# A nanobody against the basic helix of UPF0102 protein G0Q06_04285

A lysine flanked by two arginines sits on a helix of the target, UPF0102 protein G0Q06_04285 from Oceanipulchritudo coccoides, where the starting nanobody is modelled to bind. All structures here are predictions, and every effect on binding comes from a computed interface score rather than a measurement.

Target sequence: MGVPEFRQSGGLSAFFTESGWGLMENDRQATGEWGERVAERYLRKREGMRFLERRWIHEHGELDLVMRRETVMVFVEVRVRTGEANALAAYQSIGRHKWRVLRRTALAYLRQCRWRPEAVRFDVVGIRRTGAGKFQDLTHWENVGTFGPRFRF

Starting nanobody: QVQLQESGGGLVQAGGSLRLSCTVSGRIDSDSDIGWFRQAAGKGREFVAAMDLAEDLTYHTDSVKGRFTISKDSAKNTMYLQMNSLKPEDTAVYYCAHMRGGDGRLEESNVDNWGQGTQVTVSS

The predicted pose of the binder on its target:
Amino acid sequence: MGVPEFRQSGGLSAFFTESGWGLMENDRQATGEWGERVAERYLRKREGMRFLERRWIHEHGELDLVMRRETVMVFVEVRVRTGEANALAAYQSIGRHKWRVLRRTALAYLRQCRWRPEAVRFDVVGIRRTGAGKFQDLTHWENVGTFGPRFRF
Amino acid sequence: QVQLQESGGGLVQAGGSLRLSCTVSGRIDSDSDIGWFRQAAGKGREFVAAMDLAEDLTYHTDSVKGRFTISKDSAKNTMYLQMNSLKPEDTAVYYCAHMRGGDGRLEESNVDNWGQGTQVTVSS
């Protein structure tokens, strides 16, 4: 059992970061939407990815973000946490069942997508915020190995 | 039209600190980024740090992470770059930069407006 290789990108700072959102701490739907916007903007601006899809639902699974980097399709699971939890906690909170559902849902997306990427991968973006809802930091785990090196589609 | 005015550059010894300011005037779209690039002698301009105004996110290049902090004072329409633990390799002209959203990358070719630049020199 290993933690996939990850890269902490963006050099993000919580000093004087102020949300333009105006969120209440307890608005869970707005928190999820905020987290997806933050992740998408980070991936676009710092990782050079292009947006393809958000909140794609198939049966009982949901893909938070689908992004493209050159010829690679990147499925992104976004996790937002409040308070003192370290970055690794966001990644570790995704259990085996959730990964199974995500993998099946991603395969369904691929079957319906007309674009044929050369590779696919899962990334995780963990976002921390203060109790007041202000952005603190972001950690990006690339290619968490959900499909394995021999996967074909 | 957007105008950017930098101040706060100067000469400082290695290990020292400086705070750069950039006062922004003119119309700023809600998806704009405002930040800092620097140009060392004989090199191109490289990204240093920026703030995503729509979501109040901050970005830093790896070489300044943990040493430089970008912030803003909305009442004064001013962005700050607090530079701590300065090194001789931080010597450069620092430019305030405005970037419209849309293409997603924080790089020189996507800058829509530049300030005039302020020299930072870090001596050994």

Numbering runs sequentially along each chain, without an antibody scheme. Each trial makes one substitution in the current lead, the best design so far, and is compared with it.

## CDR2 along the helix

Trial 1 makes D52Q in CDR2 and is far inferior by the score. In the current lead, binder Asp52 forms salt bridges with target Arg41 and Lys45, whereas the variant cannot be placed reliably. Glutamine is longer and neutral, so it probably leaves both positive charges poorly compensated.

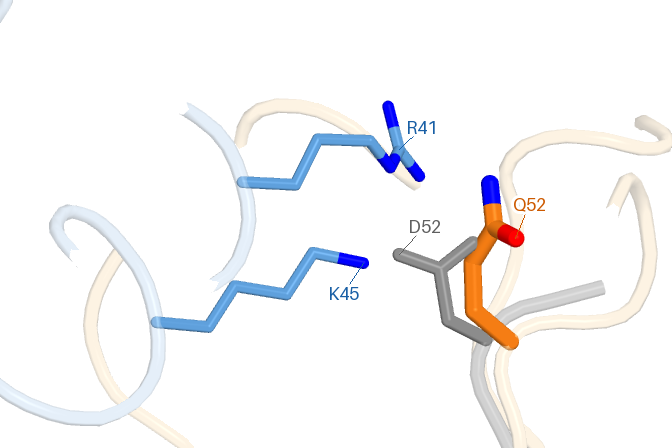
D52Q overlaid on the earlier pose, with the old side chain gray, the new one orange and target Arg41 and Lys45 blue. In every panel, a dashed line is a polar contact in that particular model; the description keeps to bonds found in a majority of the models.

T58M, the CDR2 substitution of trial 2, is inferior by the score. Binder Thr58 has no consistent contact with the target, and the methionine variant's position is uncertain, so contacts do not explain the decline.

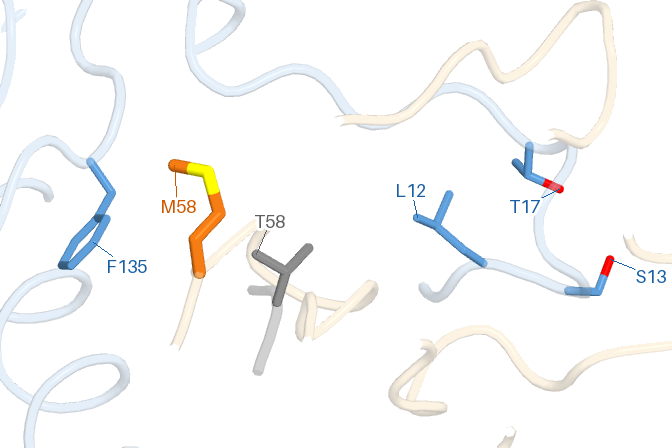
T58M with target Leu12, Ser13, Thr17 and Phe135.

With Y59R in CDR2, trial 3 gives a far inferior score. The ring of binder Tyr59 rests against target Tyr42, Lys45 and Arg46, and no dependable complex is predicted with arginine in its place. The likely costs are the lost aromatic surface and a new positive charge beside two basic residues.

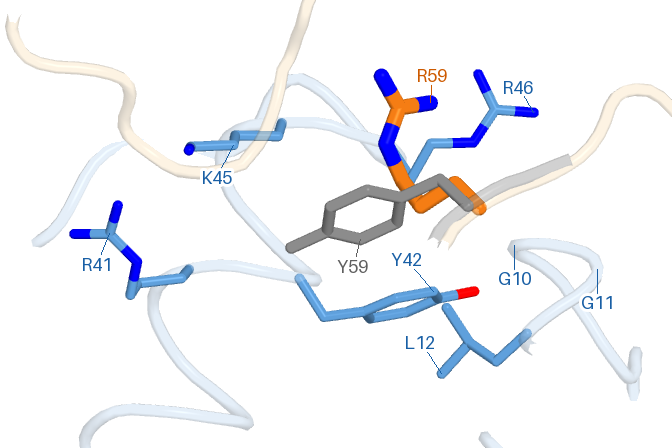
Y59R overlaid on the earlier pose, with target residues including Tyr42, Lys45 and Arg46.

## CDR3 at the end of the helix

Trial 4 introduces G104L in CDR3, and by the score the result is far inferior. Binder Gly104 only grazes target Arg44 and Lys45, and the leucine variant has no well-defined binding mode. There may be little room here, or the loop may need a backbone shape that glycine adopts most easily.

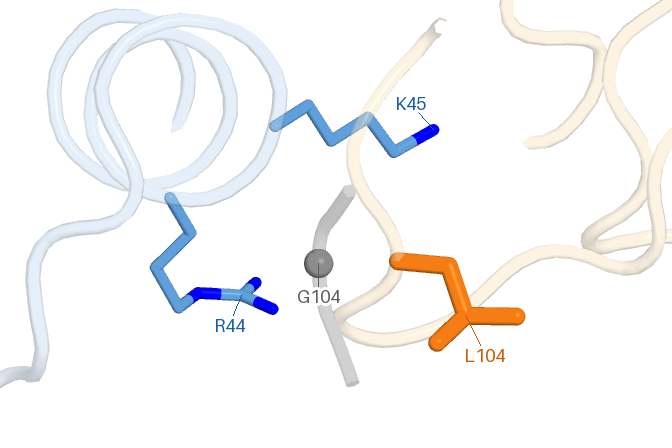
G104L with target Arg44 and Lys45.

G104W, in trial 5, also scores as far inferior. Tryptophan could in principle stack against target Arg44 or Lys45, but no reliable arrangement emerges. Crowding or backbone strain would fit both this result and that for leucine.

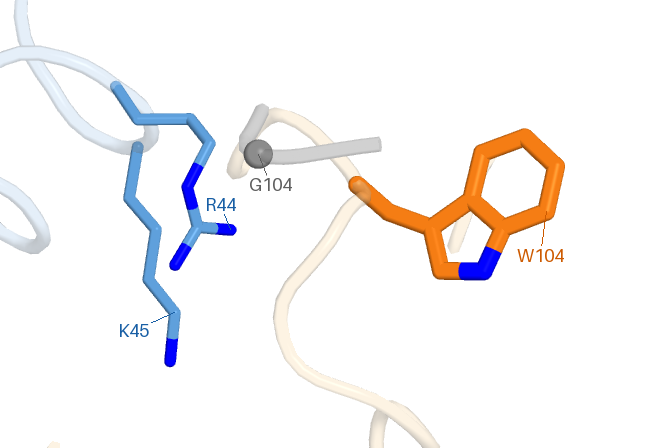
G104W beside target Arg44 and Lys45.

In trial 6, R105H in CDR3 leaves the design inferior by the score. Binder Arg105 lies against target Gly48, in the loop after the helix. The shorter histidine may fail to reach that surface, though the variant is too uncertainly placed to tell.

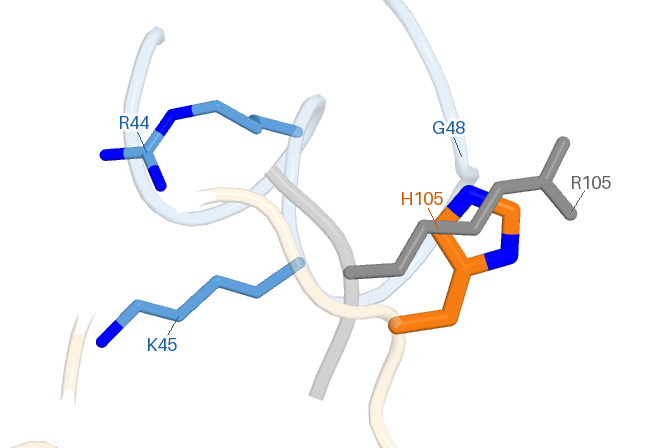
R105H with target Arg44, Lys45 and Gly48.

Trial 7, G104I, is far inferior by the score. Glycine's light contact with target Arg44 and Lys45 again gives way to an unresolved complex. Three differently shaped hydrophobic residues fare alike, suggesting that this position tolerates little bulk.

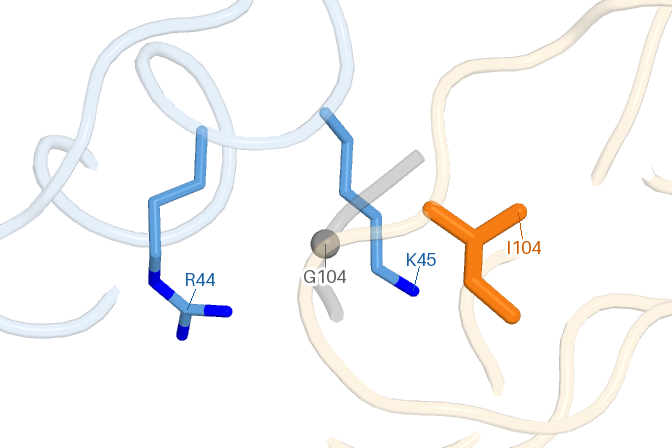
G104I with target Arg44 and Lys45.

## Acidic and aromatic residues of CDR1 and CDR2

The CDR1 substitution D33E makes trial 8 inferior by the score. Binder Asp33 sits against target Lys45 and forms a salt bridge with it, while the glutamate variant has no trustworthy placement. Because the charge is unchanged, the extra methylene probably spoils the geometry of the pair.

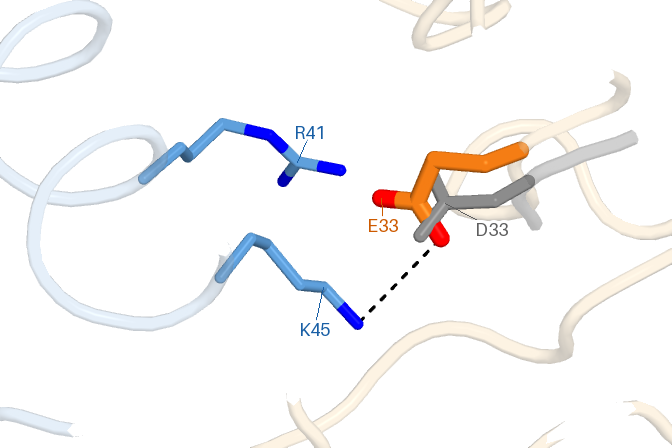
D33E with target Arg41 and Lys45.

Trial 9 tests D56G in CDR2, which the score rates inferior. Binder Asp56 has no regular partner on the target, and the variant docks ambiguously, so contacts offer no explanation. One possibility is that glycine loosens the loop.

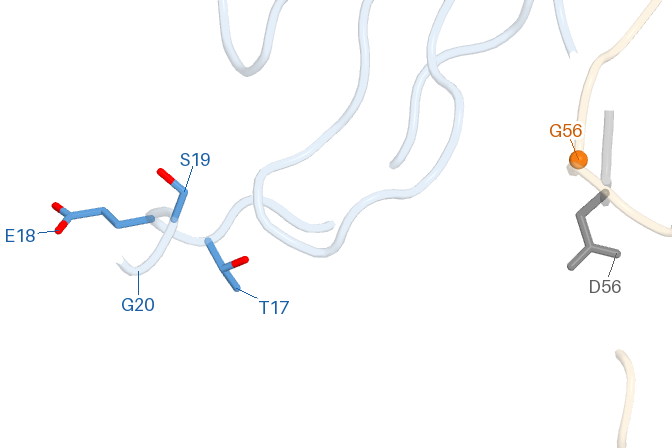
D56G with target Thr17, Glu18, Ser19 and Gly20.

E55A, next door in CDR2, proves far inferior by the score in trial 10. Binder Glu55 makes a salt bridge with target Arg37, and the alanine variant finds no clear position. A methyl group presumably gives up that interaction while being too small to supply another.

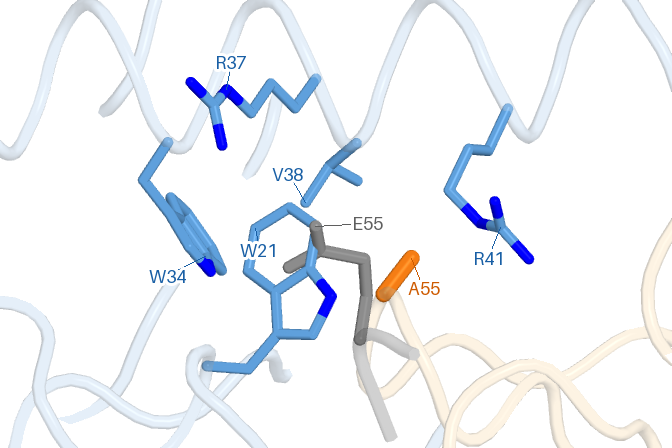
E55A with target Trp21, Trp34, Arg37, Val38 and Arg41.

For Y59W in trial 11, the score is far inferior. Binder Tyr59 fits among target Tyr42, Lys45 and Arg46, but no convincing fit is predicted for tryptophan. Together with Y59R, this suggests that tyrosine's size and shape, and perhaps its hydroxyl, matter beyond aromatic character alone.

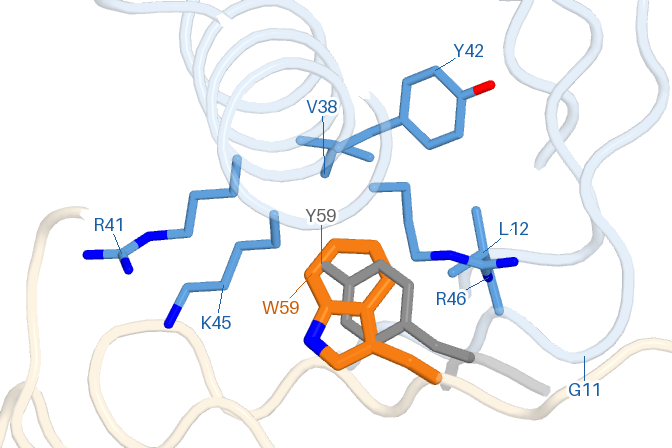
Y59W with target residues including Tyr42, Lys45 and Arg46.

## The CDR3 and CDR2 flanks of the site

Trial 12 places G102S in CDR3 and is inferior by the score. Binder Gly102 makes only marginal contact with target Arg44, and the serine variant's orientation is unclear. That contact hardly accounts for the result, which may instead reflect the loop's conformation.

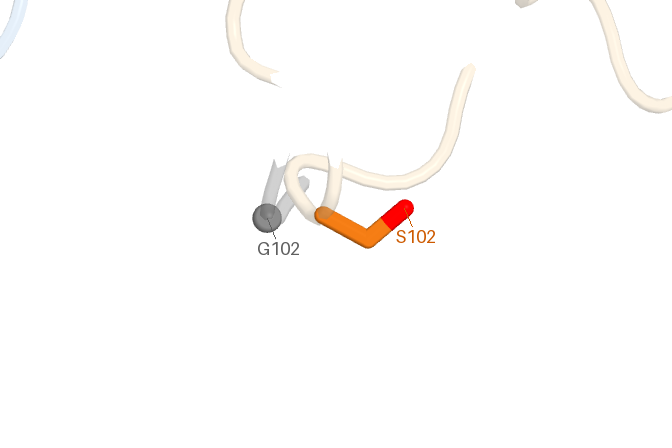
G102S overlaid on the earlier pose, with no target residue near enough to draw.

L57I, in CDR2, makes trial 13 superior by the score. Binder Leu57 touches target Val38 and Phe135, and Ile57 keeps both contacts while also meeting Arg41. Moving the branch closer to the backbone seems to fit the same hydrophobic volume more snugly against the helix. This variant replaces the starting design as the current lead.

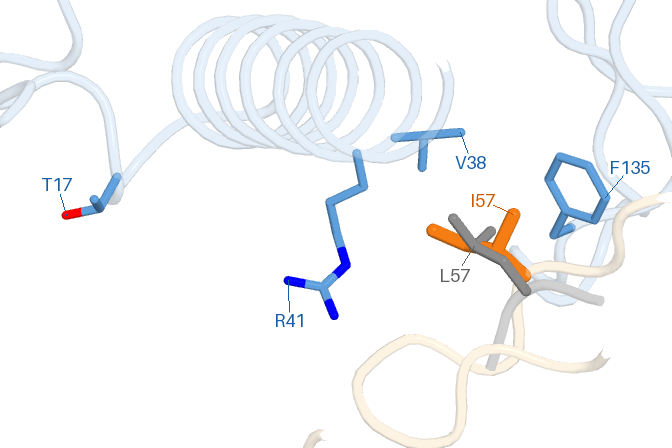
L57I with target Thr17, Val38, Arg41 and Phe135.

Trial 14 adds L106E in CDR3, with a far inferior score. In the current lead, binder Leu106 shares a backbone-to-backbone hydrogen bond with target Lys45 and nestles against Lys45 and Arg46. Glutamate might seem to suit these basic neighbours, yet the variant has no reliable placement. Leucine probably covers the nonpolar stems of their side chains and steadies the hydrogen bond, a role that a carboxylate would fill poorly.

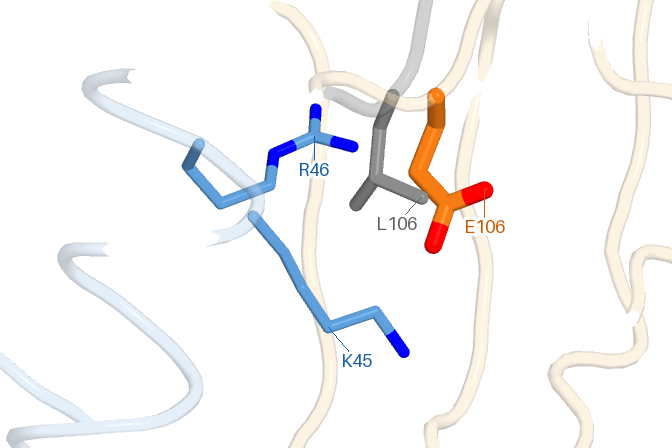
L106E with target Lys45 and Arg46.

With E55Y in CDR2, trial 15 is superior by the score. The salt bridge from binder Glu55 to target Arg37 is replaced by Tyr55 lying across target Trp34, Arg37, Val38 and Arg41. Read alongside E55A, this suggests that the position needs a substantial contact, which a broad ring can provide without any charge.

The nanobody also shifts on the target. Binder His60 gains a hydrogen bond from its backbone to target Arg46, and binder Asp62 gains a salt bridge with the same arginine. Binder Phe47 loses its contact with Arg46, while binder Lys65 and Arg105 lose hydrogen bonds to the backbones of target Leu138 and Arg46, respectively. The improvement may therefore owe something to this rearrangement as well as to the ring. E55Y joins L57I in the current lead.

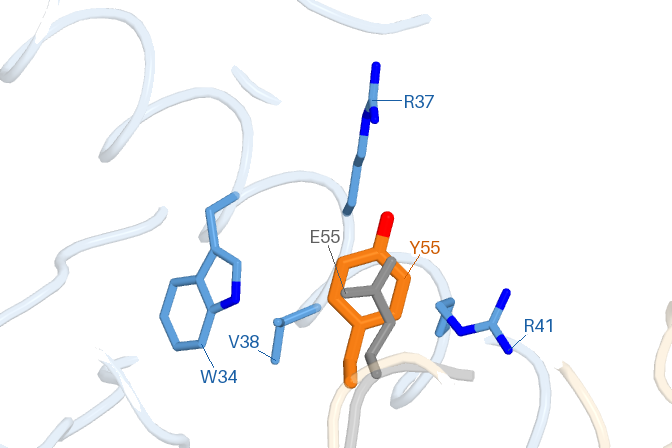
E55Y with target Trp34, Arg37, Val38 and Arg41.

Trial 16 makes I57W, which is far inferior by the score. Binder Ile57 is tucked against target Val38, Arg41 and Phe135, and the tryptophan variant yields no dependable complex. A space that accepts leucine and isoleucine is probably too small for an indole. The current lead keeps Ile57.

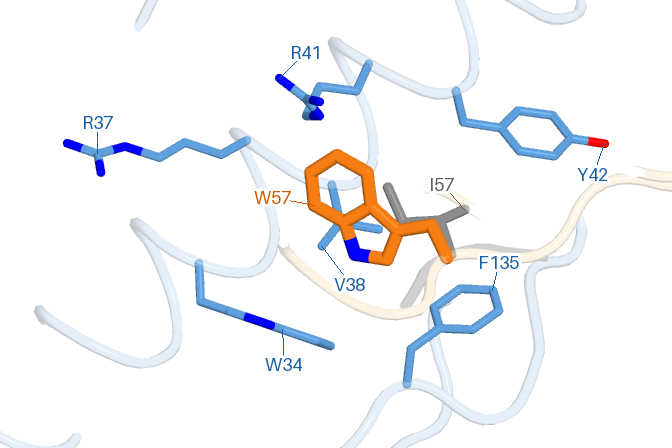
I57W overlaid on the earlier pose, with target residues including Val38, Arg41 and Phe135.

## The interface as a whole

The best design is E55Y/L57I. It is far superior to the starting nanobody by the score, and its interface is predicted with moderate confidence.

Final nanobody: QVQLQESGGGLVQAGGSLRLSCTVSGRIDSDSDIGWFRQAAGKGREFVAAMDLAYDITYHTDSVKGRFTISKDSAKNTMYLQMNSLKPEDTAVYYCAHMRGGDGRLEESNVDNWGQGTQVTVSS

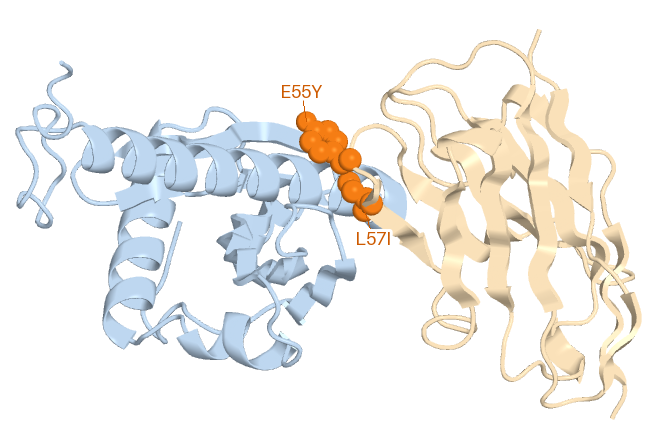
The final complex, with the target pale blue, the binder pale orange and the E55Y/L57I side chains as orange spheres.

The predictions favor a binder that meets this basic helix with precisely placed acids and well-fitted nonpolar surfaces. Binder Asp33 and Asp52 both pair with target Lys45, and Asp52 also pairs with Arg41. Binder Asp62 and Asp103 form salt bridges with target Arg46 and Arg44, respectively, in the final model, although no trial tests them.

In CDR2, the preferred side chains are tyrosine at 55 across the target surface around Trp34, a medium-sized branched aliphatic at 57 against target Val38 and Phe135, and tyrosine at 59 beside target Tyr42. In CDR3, the predictions favor keeping Gly104, Arg105 and Leu106, along with Gly102, whose backbone hydrogen-bonds to target Arg44 in the final model. Binder Asp56 and Thr58 also outscore their tested replacements, for reasons the contacts leave open.

The changes to avoid in the binder, by these predictions, are lengthening the acid at 33, exchanging the acid at 52 for a longer amide, trimming 55 to alanine, adding bulk at 57, 59 or 104, and putting arginine at 59 or glutamate at 106. Even on this strongly positive surface, several positions appear better served by close packing than by an opposite charge.